The target was the POTRA domain of TP_0326, a putative outer membrane protein assembly factor from Treponema pallidum.

Target sequence: KPISAISFEGLEYIARGQLDTIFSQYKGQKWTYELYLEILQKVYDLEYFSEVSPKAVPTDPEYQYVMLQFTVKER

Starting antibody Fv, numbered sequentially along each chain: VH: EVQLQESGAELVRPGTSVKMSCKAAGYTFKRLLYGWVKQRPGHGLEWIGDILNGNIYKNYNEKFKGKATLTADTSSSTAYMQLSSLTSEDSALYYCARLEVEGGKLRRYWGQGTLVTVSA VL: DIVMTQSPASLSASVGETVTITCRASENIDDDLTWYQQKQGKSPQLLVYNADNLAEGVPSRFSGSGSGTQFSLKINSLQPEDFGSYYCQHLSMNIFTFGTGTKLEIK

Predicted complex (target, then binder):
């Protein structure tokens, strides 16, 4: 299944657009564990967050796409 | 080049707790993802959970919530798993594994296993 | 929860034979299926990732196939070092869902 979006919940001071710029490259790519772990590692490497909780969410009634949602706490 | 060193075998009594360790040797430990796996004789492999270095990310198999507690110490590059309220069902070989992606390729590094024996 | 079921649970074969081990997922997992080999007293060793990609250093006599809910590991021309246990695993969101296992024994 391709990734439809990477979203962040819990942002306070970090601009959504800044994160969109960083993670837009993954939109449309096939969901794999390797890709998921790569994205998680990139989120970690930003050092913006004290907590990160990923969740895969279907975005369409036919389950053809996956949204990767990170619930975060800023540091 | 990364080596995983698990703590030694444990012989413990029912109702107690045990804490085992998994240390990554090598260079930087900034983004170490540690997974834990249980293996009992005559049974397969069971995933317990995983933890990202720095304690900012933990994910548990629902079956092991309340039984296992994962922590990590970034300064010593050591992940820990504590098992509580031990019963004979907890007697098993426990593996730690380190997961990482580099160049789009997943690498897996396994420890040698920590044998836990719960004896009445 | 996704359940991974392997068959057969055990298999006896002779050196030089070709064997096939199967893994069934309770729901569609696309090609997110990994195969491990575990020899007695050793940690699991990666054989195949993403259903049909051989891990580095794995002999070409091993091959993986399948997608969706049905997967196979084929071992051509068995060698003495191939005997042991084989596990399939589904990898999603750092979840290690393992199959029930297949023990491959020398006949």
């Amino acid at each position: 299944k391709p990734i439809s979006a990477i979203s962040f919940e819990g942002l306070e001071y970090i601009a959504r657009g800044q994160l969109d710029t960083i993670f837009s490259q993954y939109k449309g790519q096939k969901w794999t564990y390797e890709l998921y772990l790569e994205i998680l590692q990139k989120v970690y490497d930003l050092e913006y967050f004290s907590e990160v909780s990923p969740k895969a969410v279907p975005t369409d009634p036919e389950y053809q796409y996956v949204m990767l949602q990170f619930t975060v706490k800023e540091r | 080049e990364v080596q995983l060193q698990e703590s030694g075998a444990e012989l413990v009594r029912p109702g107690t707790s045990v804490k085992m360790s998994c240390k990554a040797a090598g260079y930087t430990f900034k983004r170490l993802l540690y997974g834990w796996v249980k293996q009992r004789p005559g049974h397969g492999l069971e995933w317990i959970g995983d933890i990202l270095n720095g304690n900012i990310y933990k994910n548990y198999n629902e079956k092991f919530k309340g039984k296992a507690t994962l922590t990590a110490d970034t300064s010593s590059s050591t992940a820990y798993m504590q098992l509580s309220s031990l019963t004979s069902e907890d007697s098993a070989l426990y593996y730690c594994a380190r997961l990482e992606v580099e160049g789009g390729k997943l690498r897996r590094y396994w420890g040698q296993g920590t044998l836990v024996t719960v004896s009445a | 929860d996704i359940v991974m079921t392997q068959s057969p649970a055990s298999l006896s074969a002779s050196v030089g034979e070709t064997v096939t081990i199967t893994c069934r997922a309770s729901e569609n997992i696309d090609d997110d299926l990994t195969w491990y080999q575990q020899k007695q007293g050793k940690s699991p060793q990666l054989l195949v990732y993403n259903a049909d990609n051989l891990a580095e250093g794995v002999p070409s006599r091993f091959s993986g196939s399948g997608s969706g809910t049905q997967f196979s590991l084929k071992i051509n021309s068995l060698q003495p070092e191939d005997f042991g246990s084989y596990y399939c695993q589904h990898l999603s969101m750092n979840i290690f869902t393992f199959g029930t296992g297949t023990k491959l024994e020398i006949k």

All structures and binding outcomes here were computed, and none was measured experimentally.

## Variant 1: Ile56Val and Ser92Asp

Heavy-chain Ile56Val was paired with light-chain Ser92Asp. The isoleucine lay against target Tyr44 and Ser50 and shared a backbone hydrogen bond with Val52, while the serine grazed target Trp31 and Tyr33. The predicted consequence was roughly preserved binding, so the starting Fv remained the working design. Valine kept those interactions and added packing against target Glu51 and Val52, with no evident net benefit. Aspartate only brushed target Tyr33.

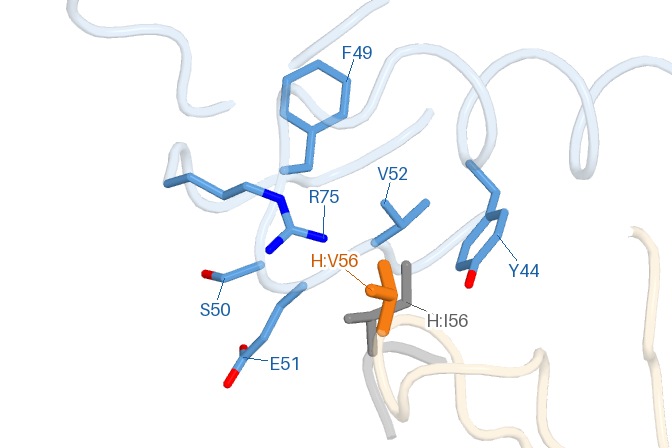
Heavy-chain Ile56Val, old side chain gray and new orange, with target Tyr44, Phe49, Ser50, Glu51, Val52 and Arg75 in blue. Throughout, dashed lines are the polar contacts of just the one model drawn; some don't hold up in repeat predictions, and the text doesn't count them.

## Variant 2: Arg31Phe

Heavy-chain Arg31Phe replaced an arginine that rested on target Gln41, Tyr44 and Asp45, forming a salt bridge with the last. With this edit, predicted affinity increased, and it entered the working design. Phenylalanine packed against target Leu40, Gln41 and Tyr44, while heavy-chain Leu33 eased away from target Leu37. Covering this nonpolar helix surface with a ring was probably worth more than the salt bridge.

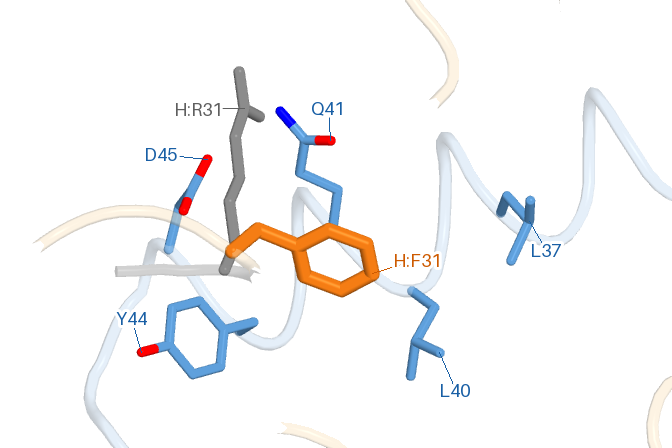
Heavy-chain Arg31Phe with target Leu37, Leu40, Gln41, Tyr44 and Asp45.

## Variant 3: Leu33Glu and Gly104Asp

The heavy chain received Leu33Glu and Gly104Asp. The leucine lightly touched target Tyr33 and Leu37, and the glycine backbone hydrogen-bonded to target Glu38. This binder was predicted to hold the target far more loosely and was discarded. It could not be placed on the target reliably. Charge in a nonpolar spot or repulsion from target Glu38 could each have contributed.

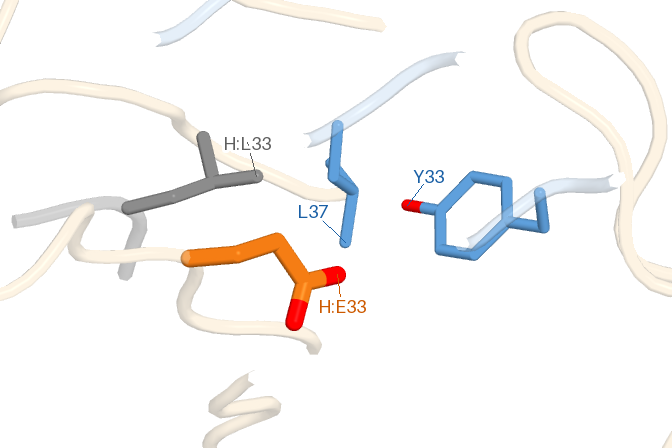
Heavy-chain Leu33Glu with target Tyr33 and Leu37.

## Variant 4: Met93Val

Light-chain Met93Val shortened a side chain nestled among target Trp31, Tyr36, Pro54, Lys55, Ala56 and Leu68. For this variant, modeled binding improved, and the edit was carried forward. Valine kept all those partners except Leu68, and light-chain Asn94 gained a hydrogen bond to the backbone of target Pro54. The compact, branched residue may have let the loop seat better.

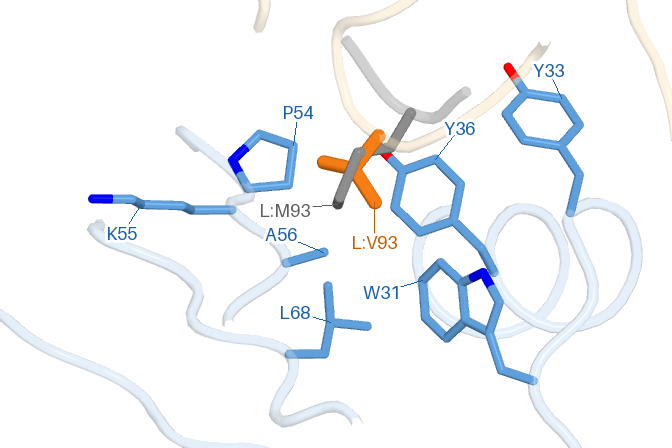
Light-chain Met93Val with target Trp31, Tyr36, Pro54, Lys55, Ala56 and Leu68.

## Variant 5: Leu91His

Light-chain Leu91His changed a residue that leaned on target Tyr33. Computed binding after the edit was weaker, so leucine stayed. Histidine still met the tyrosine, but light-chain Asn94 lost its hydrogen bond to target Pro54. A flat, more polar side chain perhaps fitted less well and disturbed the loop.

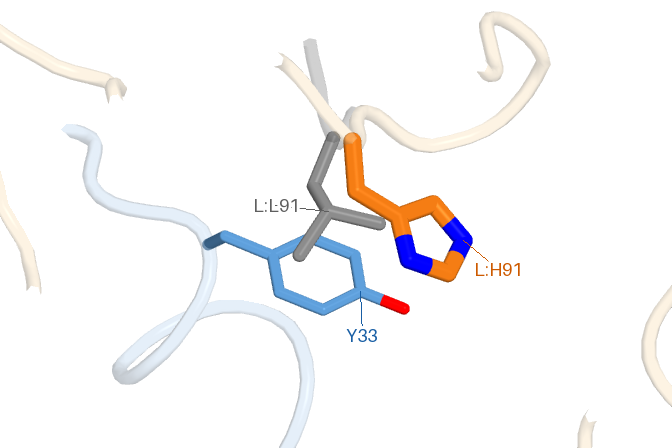
Light-chain Leu91His with target Tyr33.

## Variant 6: Leu91Asp and Ser92Asn

Light-chain Leu91Asp and Ser92Asn replaced the same leucine on target Tyr33 and the serine skimming target Trp31 and Tyr33. The expected consequence was weakened binding, and neither edit was kept. Aspartate still contacted target Tyr33, asparagine grazed Trp31, Tyr33 and Ala56, and light-chain Asp30 gained a hydrogen bond to the target Lys1 backbone. A preference for nonpolar character at light-chain position 91 would fit both this and the histidine result, though the asparagine's share was unknown.

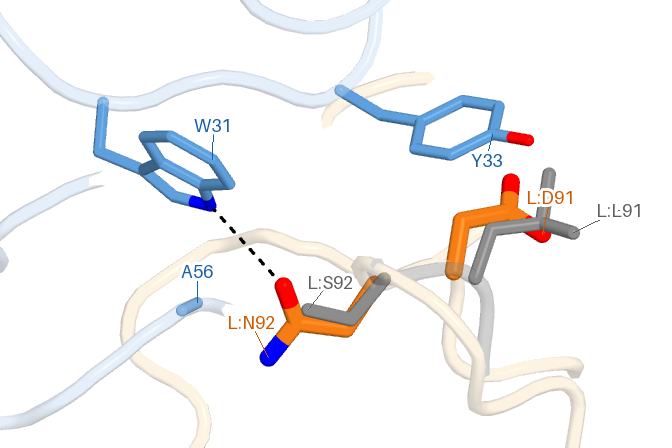
Light-chain Leu91Asp and Ser92Asn with target Trp31, Tyr33 and Ala56.

## Variant 7: Val101Ala

Heavy-chain Val101Ala trimmed a residue lying across target Glu34, Leu37 and Glu38. Predicted affinity stayed about level, and the working design kept valine. Alanine held on to target Glu34 and Leu37, suggesting that the lost packing against Glu38 had contributed little.

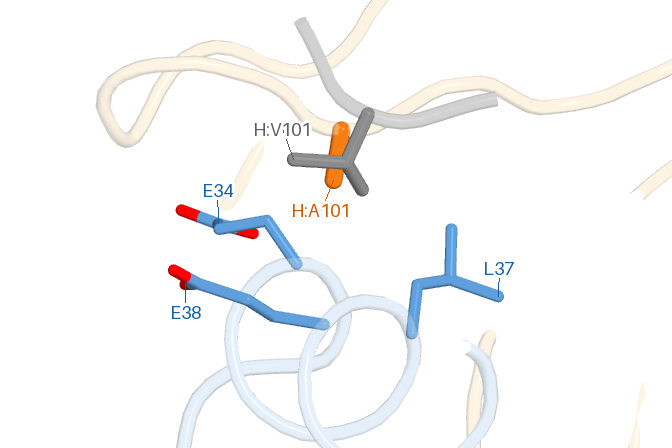
Heavy-chain Val101Ala with target Glu34, Leu37 and Glu38.

## Variant 8: Ile56Lys

Heavy-chain Ile56Lys replaced the isoleucine that now contacted target Tyr44, Ser50 and Val52 and paired with the Val52 backbone. This binder was modeled as binding more loosely and was set aside. Lysine found no stable partner. Heavy-chain Tyr57 picked up target Ser53, and heavy-chain Val101 lost target Glu38. A branched hydrophobic side chain probably helped hold the backbone against the target's strand in a way that flexible, charged lysine could not.

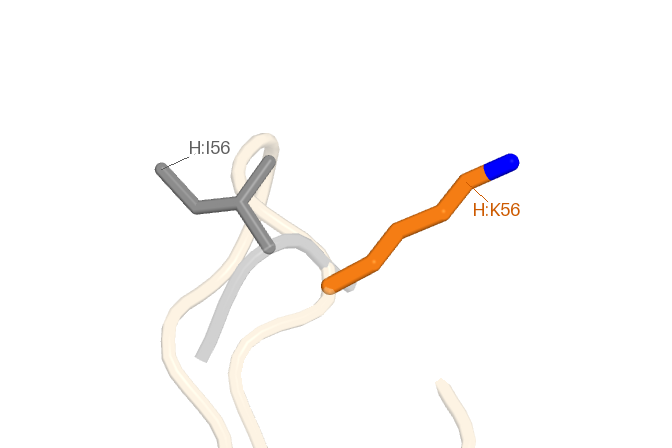
Heavy-chain Ile56Lys, with the old binder overlaid on the new pose and no target residue near enough to draw.

## Variant 9: Leu33Ser and Leu52Thr

Heavy-chain Leu33Ser and Leu52Thr replaced one leucine that brushed target Tyr33 and Leu37 and another that pressed on target Tyr44. For this variant, predicted binding deteriorated sharply, and both leucines stayed. Serine made no lasting contact, and threonine only grazed target Leu40. Heavy-chain Asn53, Ile56 and Tyr57 found new packing, but Ile56 lost its backbone bond to target Val52. The smaller polar residues may have let the loops shift, although the pairing obscured which mattered more.

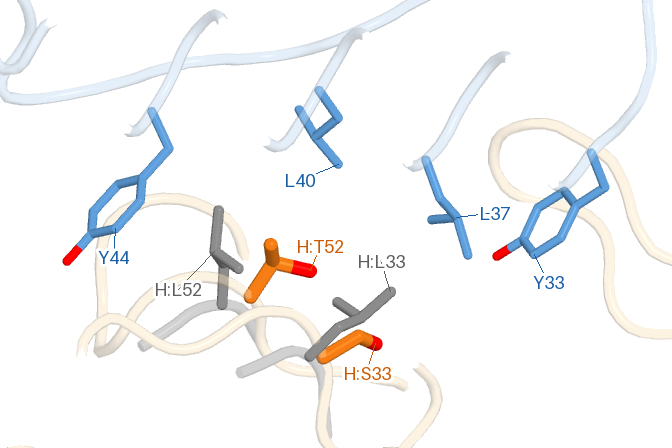
Heavy-chain Leu33Ser and Leu52Thr with target Tyr33, Leu37, Leu40 and Tyr44.

## Variant 10: Leu33Ala

Heavy-chain Leu33Ala changed only the leucine at the fringe of target Tyr33 and Leu37. Modeled binding afterward was far weaker, and the edit was dropped. Alanine had no steady contact, and heavy-chain Leu52 moved from target Tyr44 to Leu40. Heavy-chain Ile56 and Val101 lost target Ser50 and Glu38, respectively. Leu33's own faint contacts could not explain so large an effect, so its bulk probably supported the surrounding binding loops.

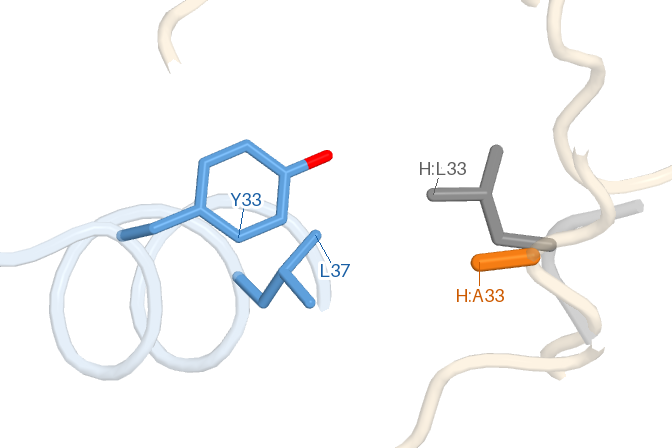
Heavy-chain Leu33Ala with target Tyr33 and Leu37.

## Variant 11: Ile56Val and Asp32Phe

Heavy-chain Ile56Val returned alongside light-chain Asp32Phe. The isoleucine sat against target Tyr44, Ser50 and Val52, whereas the aspartate scarcely reached target Trp31. The predicted consequence was strengthened binding, and both edits joined the working design. Phenylalanine covered target Trp31, Thr32 and Tyr33. Valine kept the backbone pairing and added target Glu51, while heavy-chain Leu106 lost target Glu34. The new aromatic packing seemed the likelier cause, since the valine-containing variant 1 had been neutral, but neither edit was tried alone.

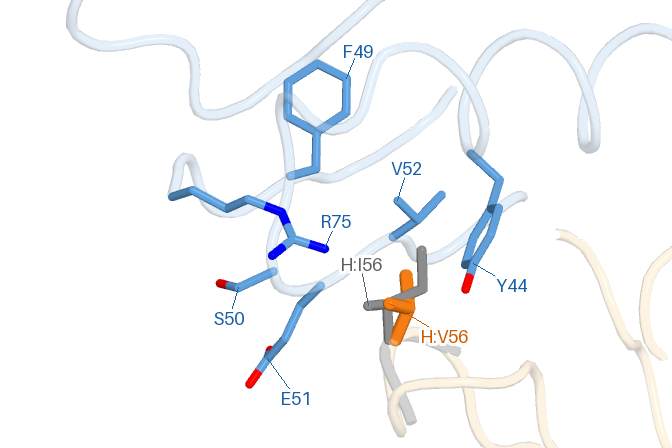
Heavy-chain Ile56Val with target Tyr44, Phe49, Ser50, Glu51, Val52 and Arg75.

## Variant 12: Phe31Leu

Heavy-chain Phe31Leu removed the ring resting on target Leu40, Gln41 and Tyr44. With this edit, computed affinity decreased, so phenylalanine stayed. Leucine contacted target Leu37 and Gln41, hydrogen-bonding to the latter through its own backbone, and heavy-chain Lys30 lost its backbone bond to target Tyr44. New contacts from heavy-chain Leu106 and light-chain Asn50 to target Glu34 did not compensate. Hydrophobicity alone was apparently insufficient without the ring's reach toward target Leu40 and Tyr44.

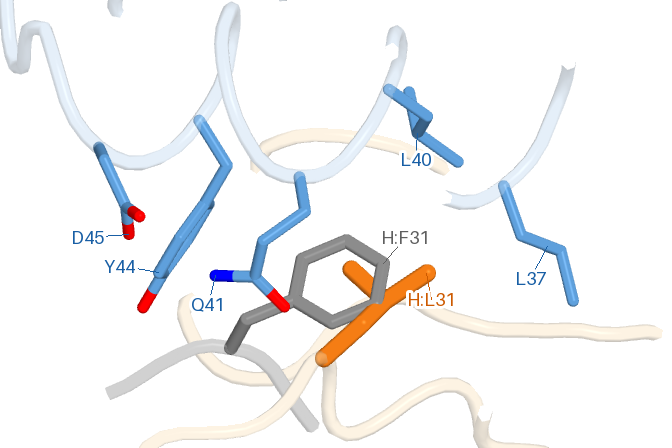
Heavy-chain Phe31Leu with target Leu37, Leu40, Gln41, Tyr44 and Asp45.

## Variant 13: Gly104Leu and Phe96His

Heavy-chain Gly104Leu came with light-chain Phe96His. At this point the glycine only skimmed target Glu34, and the phenylalanine target Tyr33. This binder was predicted to grip the target more tightly and became the working design.

Leucine lay along target Glu34, Leu35 and Glu38, and both its backbone and that of heavy-chain Gly103 hydrogen-bonded to Glu38. Histidine formed a hydrogen bond with target Tyr33. Light-chain Asn50 gained target Thr32, while light-chain Val93 lost target Lys55 and Ala56. Each edit turned a marginal contact into a definite interaction, so either or both could have helped.

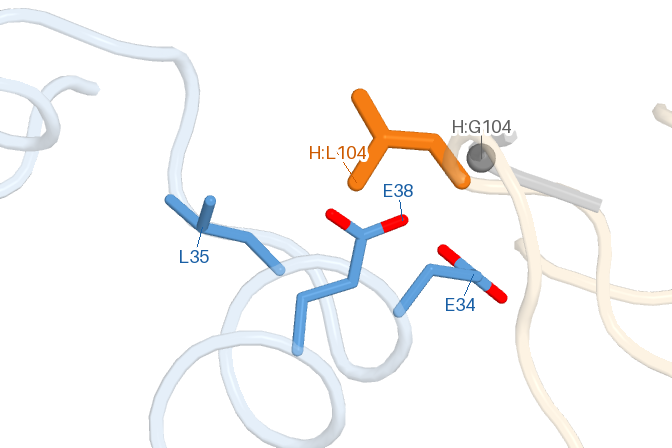
Heavy-chain Gly104Leu with target Glu34, Leu35 and Glu38.

## Variant 14: Val93Ala

Light-chain Val93Ala cut back the residue tucked against target Trp31, Tyr36 and Pro54. For this variant, expected binding deteriorated, and valine was retained. Alanine reached only target Tyr36, and light-chain Asn94 lost its bond to target Pro54, although heavy-chain Lys30 gained packing on target Tyr44. Together with the methionine result, this suggested a pocket best filled by a medium-sized side chain.

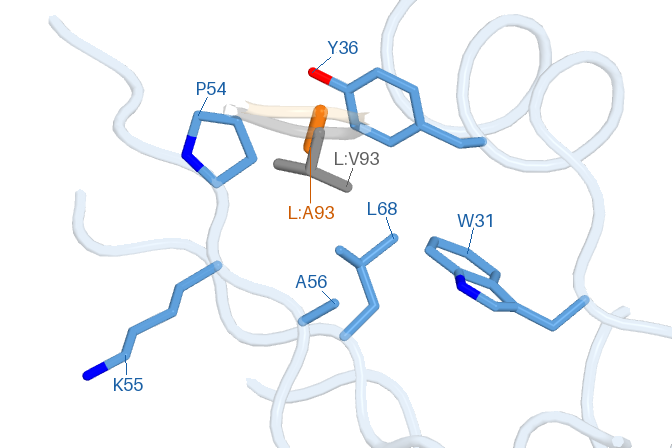
Light-chain Val93Ala with target Trp31, Tyr36, Pro54, Lys55, Ala56 and Leu68.

## Variant 15: Gly54Tyr and Phe32Met

Heavy-chain Gly54Tyr was combined with light-chain Phe32Met. The glycine had slight contact with target Tyr44, and the phenylalanine covered target Trp31, Thr32 and Tyr33. Predicted binding after these edits was weaker, and neither was adopted. Methionine kept the ring's partners. Tyrosine packed against target Tyr44, but heavy-chain Asn53 lost its backbone hydrogen bond to that residue. Replacing glycine may have strained the loop, or methionine may have matched the aromatic patch less well.

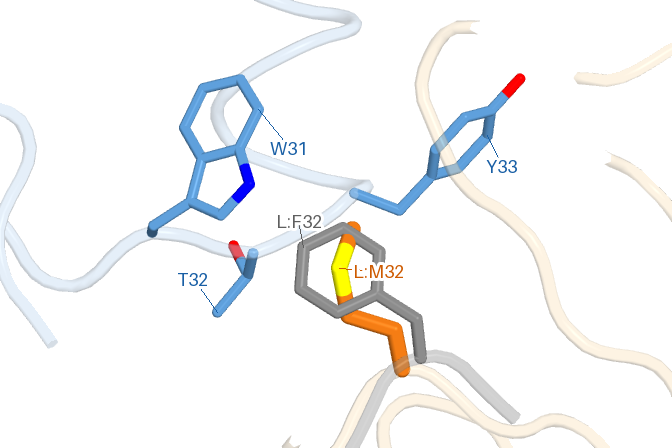
Light-chain Phe32Met with target Trp31, Thr32 and Tyr33.

## Variant 16: Glu102Ile

Heavy-chain Glu102Ile replaced an acidic residue in glancing contact with target Glu38. The modeled consequence was essentially preserved binding, leaving the working design unchanged. Isoleucine made no persistent contact, so this side chain probably lay too far out for its charge or hydrophobicity to matter.

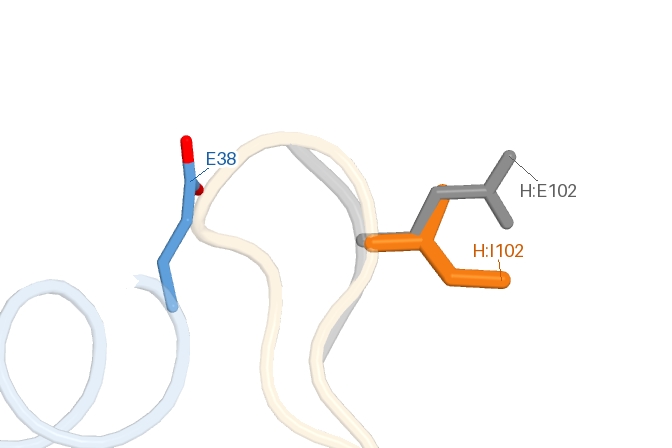
Heavy-chain Glu102Ile with target Glu38.

## Variant 17: Leu33Met

Heavy-chain Leu33Met exchanged the leucine that grazed target Tyr33 and Leu37. Predicted affinity held roughly steady, and leucine remained. Methionine lightly touched the same residues plus target Leu40. Unlike alanine, it preserved nonpolar bulk, which fitted the idea of a supporting role.

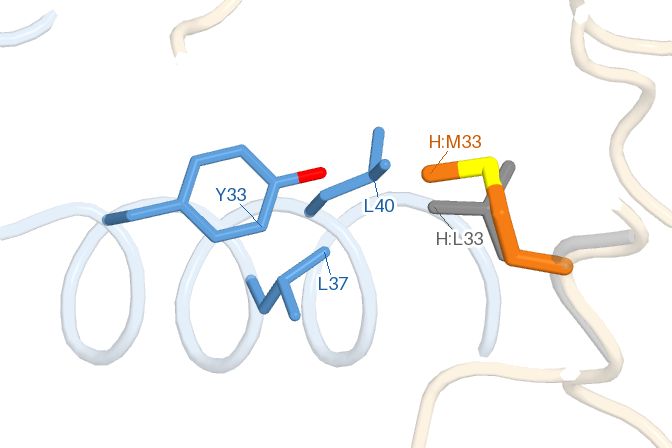
Heavy-chain Leu33Met with target Tyr33, Leu37 and Leu40.

## What the predictions favored

The best design overall was variant 13, predicted to bind far better than the start. It carried heavy-chain Arg31Phe, Ile56Val and Gly104Leu with light-chain Asp32Phe, Met93Val and Phe96His.

Final sequence: VH: EVQLQESGAELVRPGTSVKMSCKAAGYTFKFLLYGWVKQRPGHGLEWIGDILNGNVYKNYNEKFKGKATLTADTSSSTAYMQLSSLTSEDSALYYCARLEVEGLKLRRYWGQGTLVTVSA VL: DIVMTQSPASLSASVGETVTITCRASENIDDFLTWYQQKQGKSPQLLVYNADNLAEGVPSRFSGSGSGTQFSLKINSLQPEDFGSYYCQHLSVNIHTFGTGTKLEIK

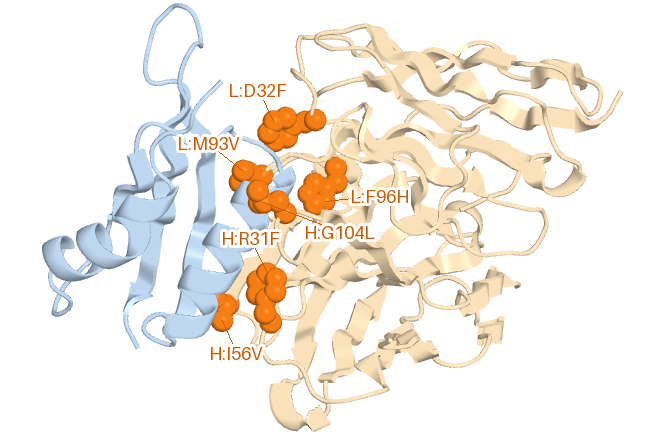
The final complex, target pale blue and binder pale orange, with side chains that differ from the start as orange spheres.

On the heavy chain, the predictions favored an aromatic ring at 31 against target Leu40 and Tyr44, with leucine at 52 sharing that surface. Position 56 suited isoleucine or valine, its backbone paired with target Val52. Position 33 needed the nonpolar bulk of leucine or methionine despite hardly meeting the target, whereas 101 tolerated alanine and 102 isoleucine.

On the light chain, they favored valine at 93 among target Trp31, Tyr36 and Pro54, and leucine at 91 against target Tyr33. Light-chain Phe32 over target Trp31 and Tyr33, light-chain His96 bonding to target Tyr33, and heavy-chain Leu104 along the target helix were also favored, though only within paired edits.

The changes to avoid, by these predictions, were small or polar residues at heavy-chain 33, lysine at heavy-chain 56, polar residues at light-chain 91, and shrinking heavy-chain Phe31 or light-chain Val93. Variants predicted to be weaker often gained contacts while losing a backbone-mediated hydrogen bond to target Tyr44, Val52 or Pro54, so the favored binder combined well-fitted nonpolar packing with keeping those bonds intact.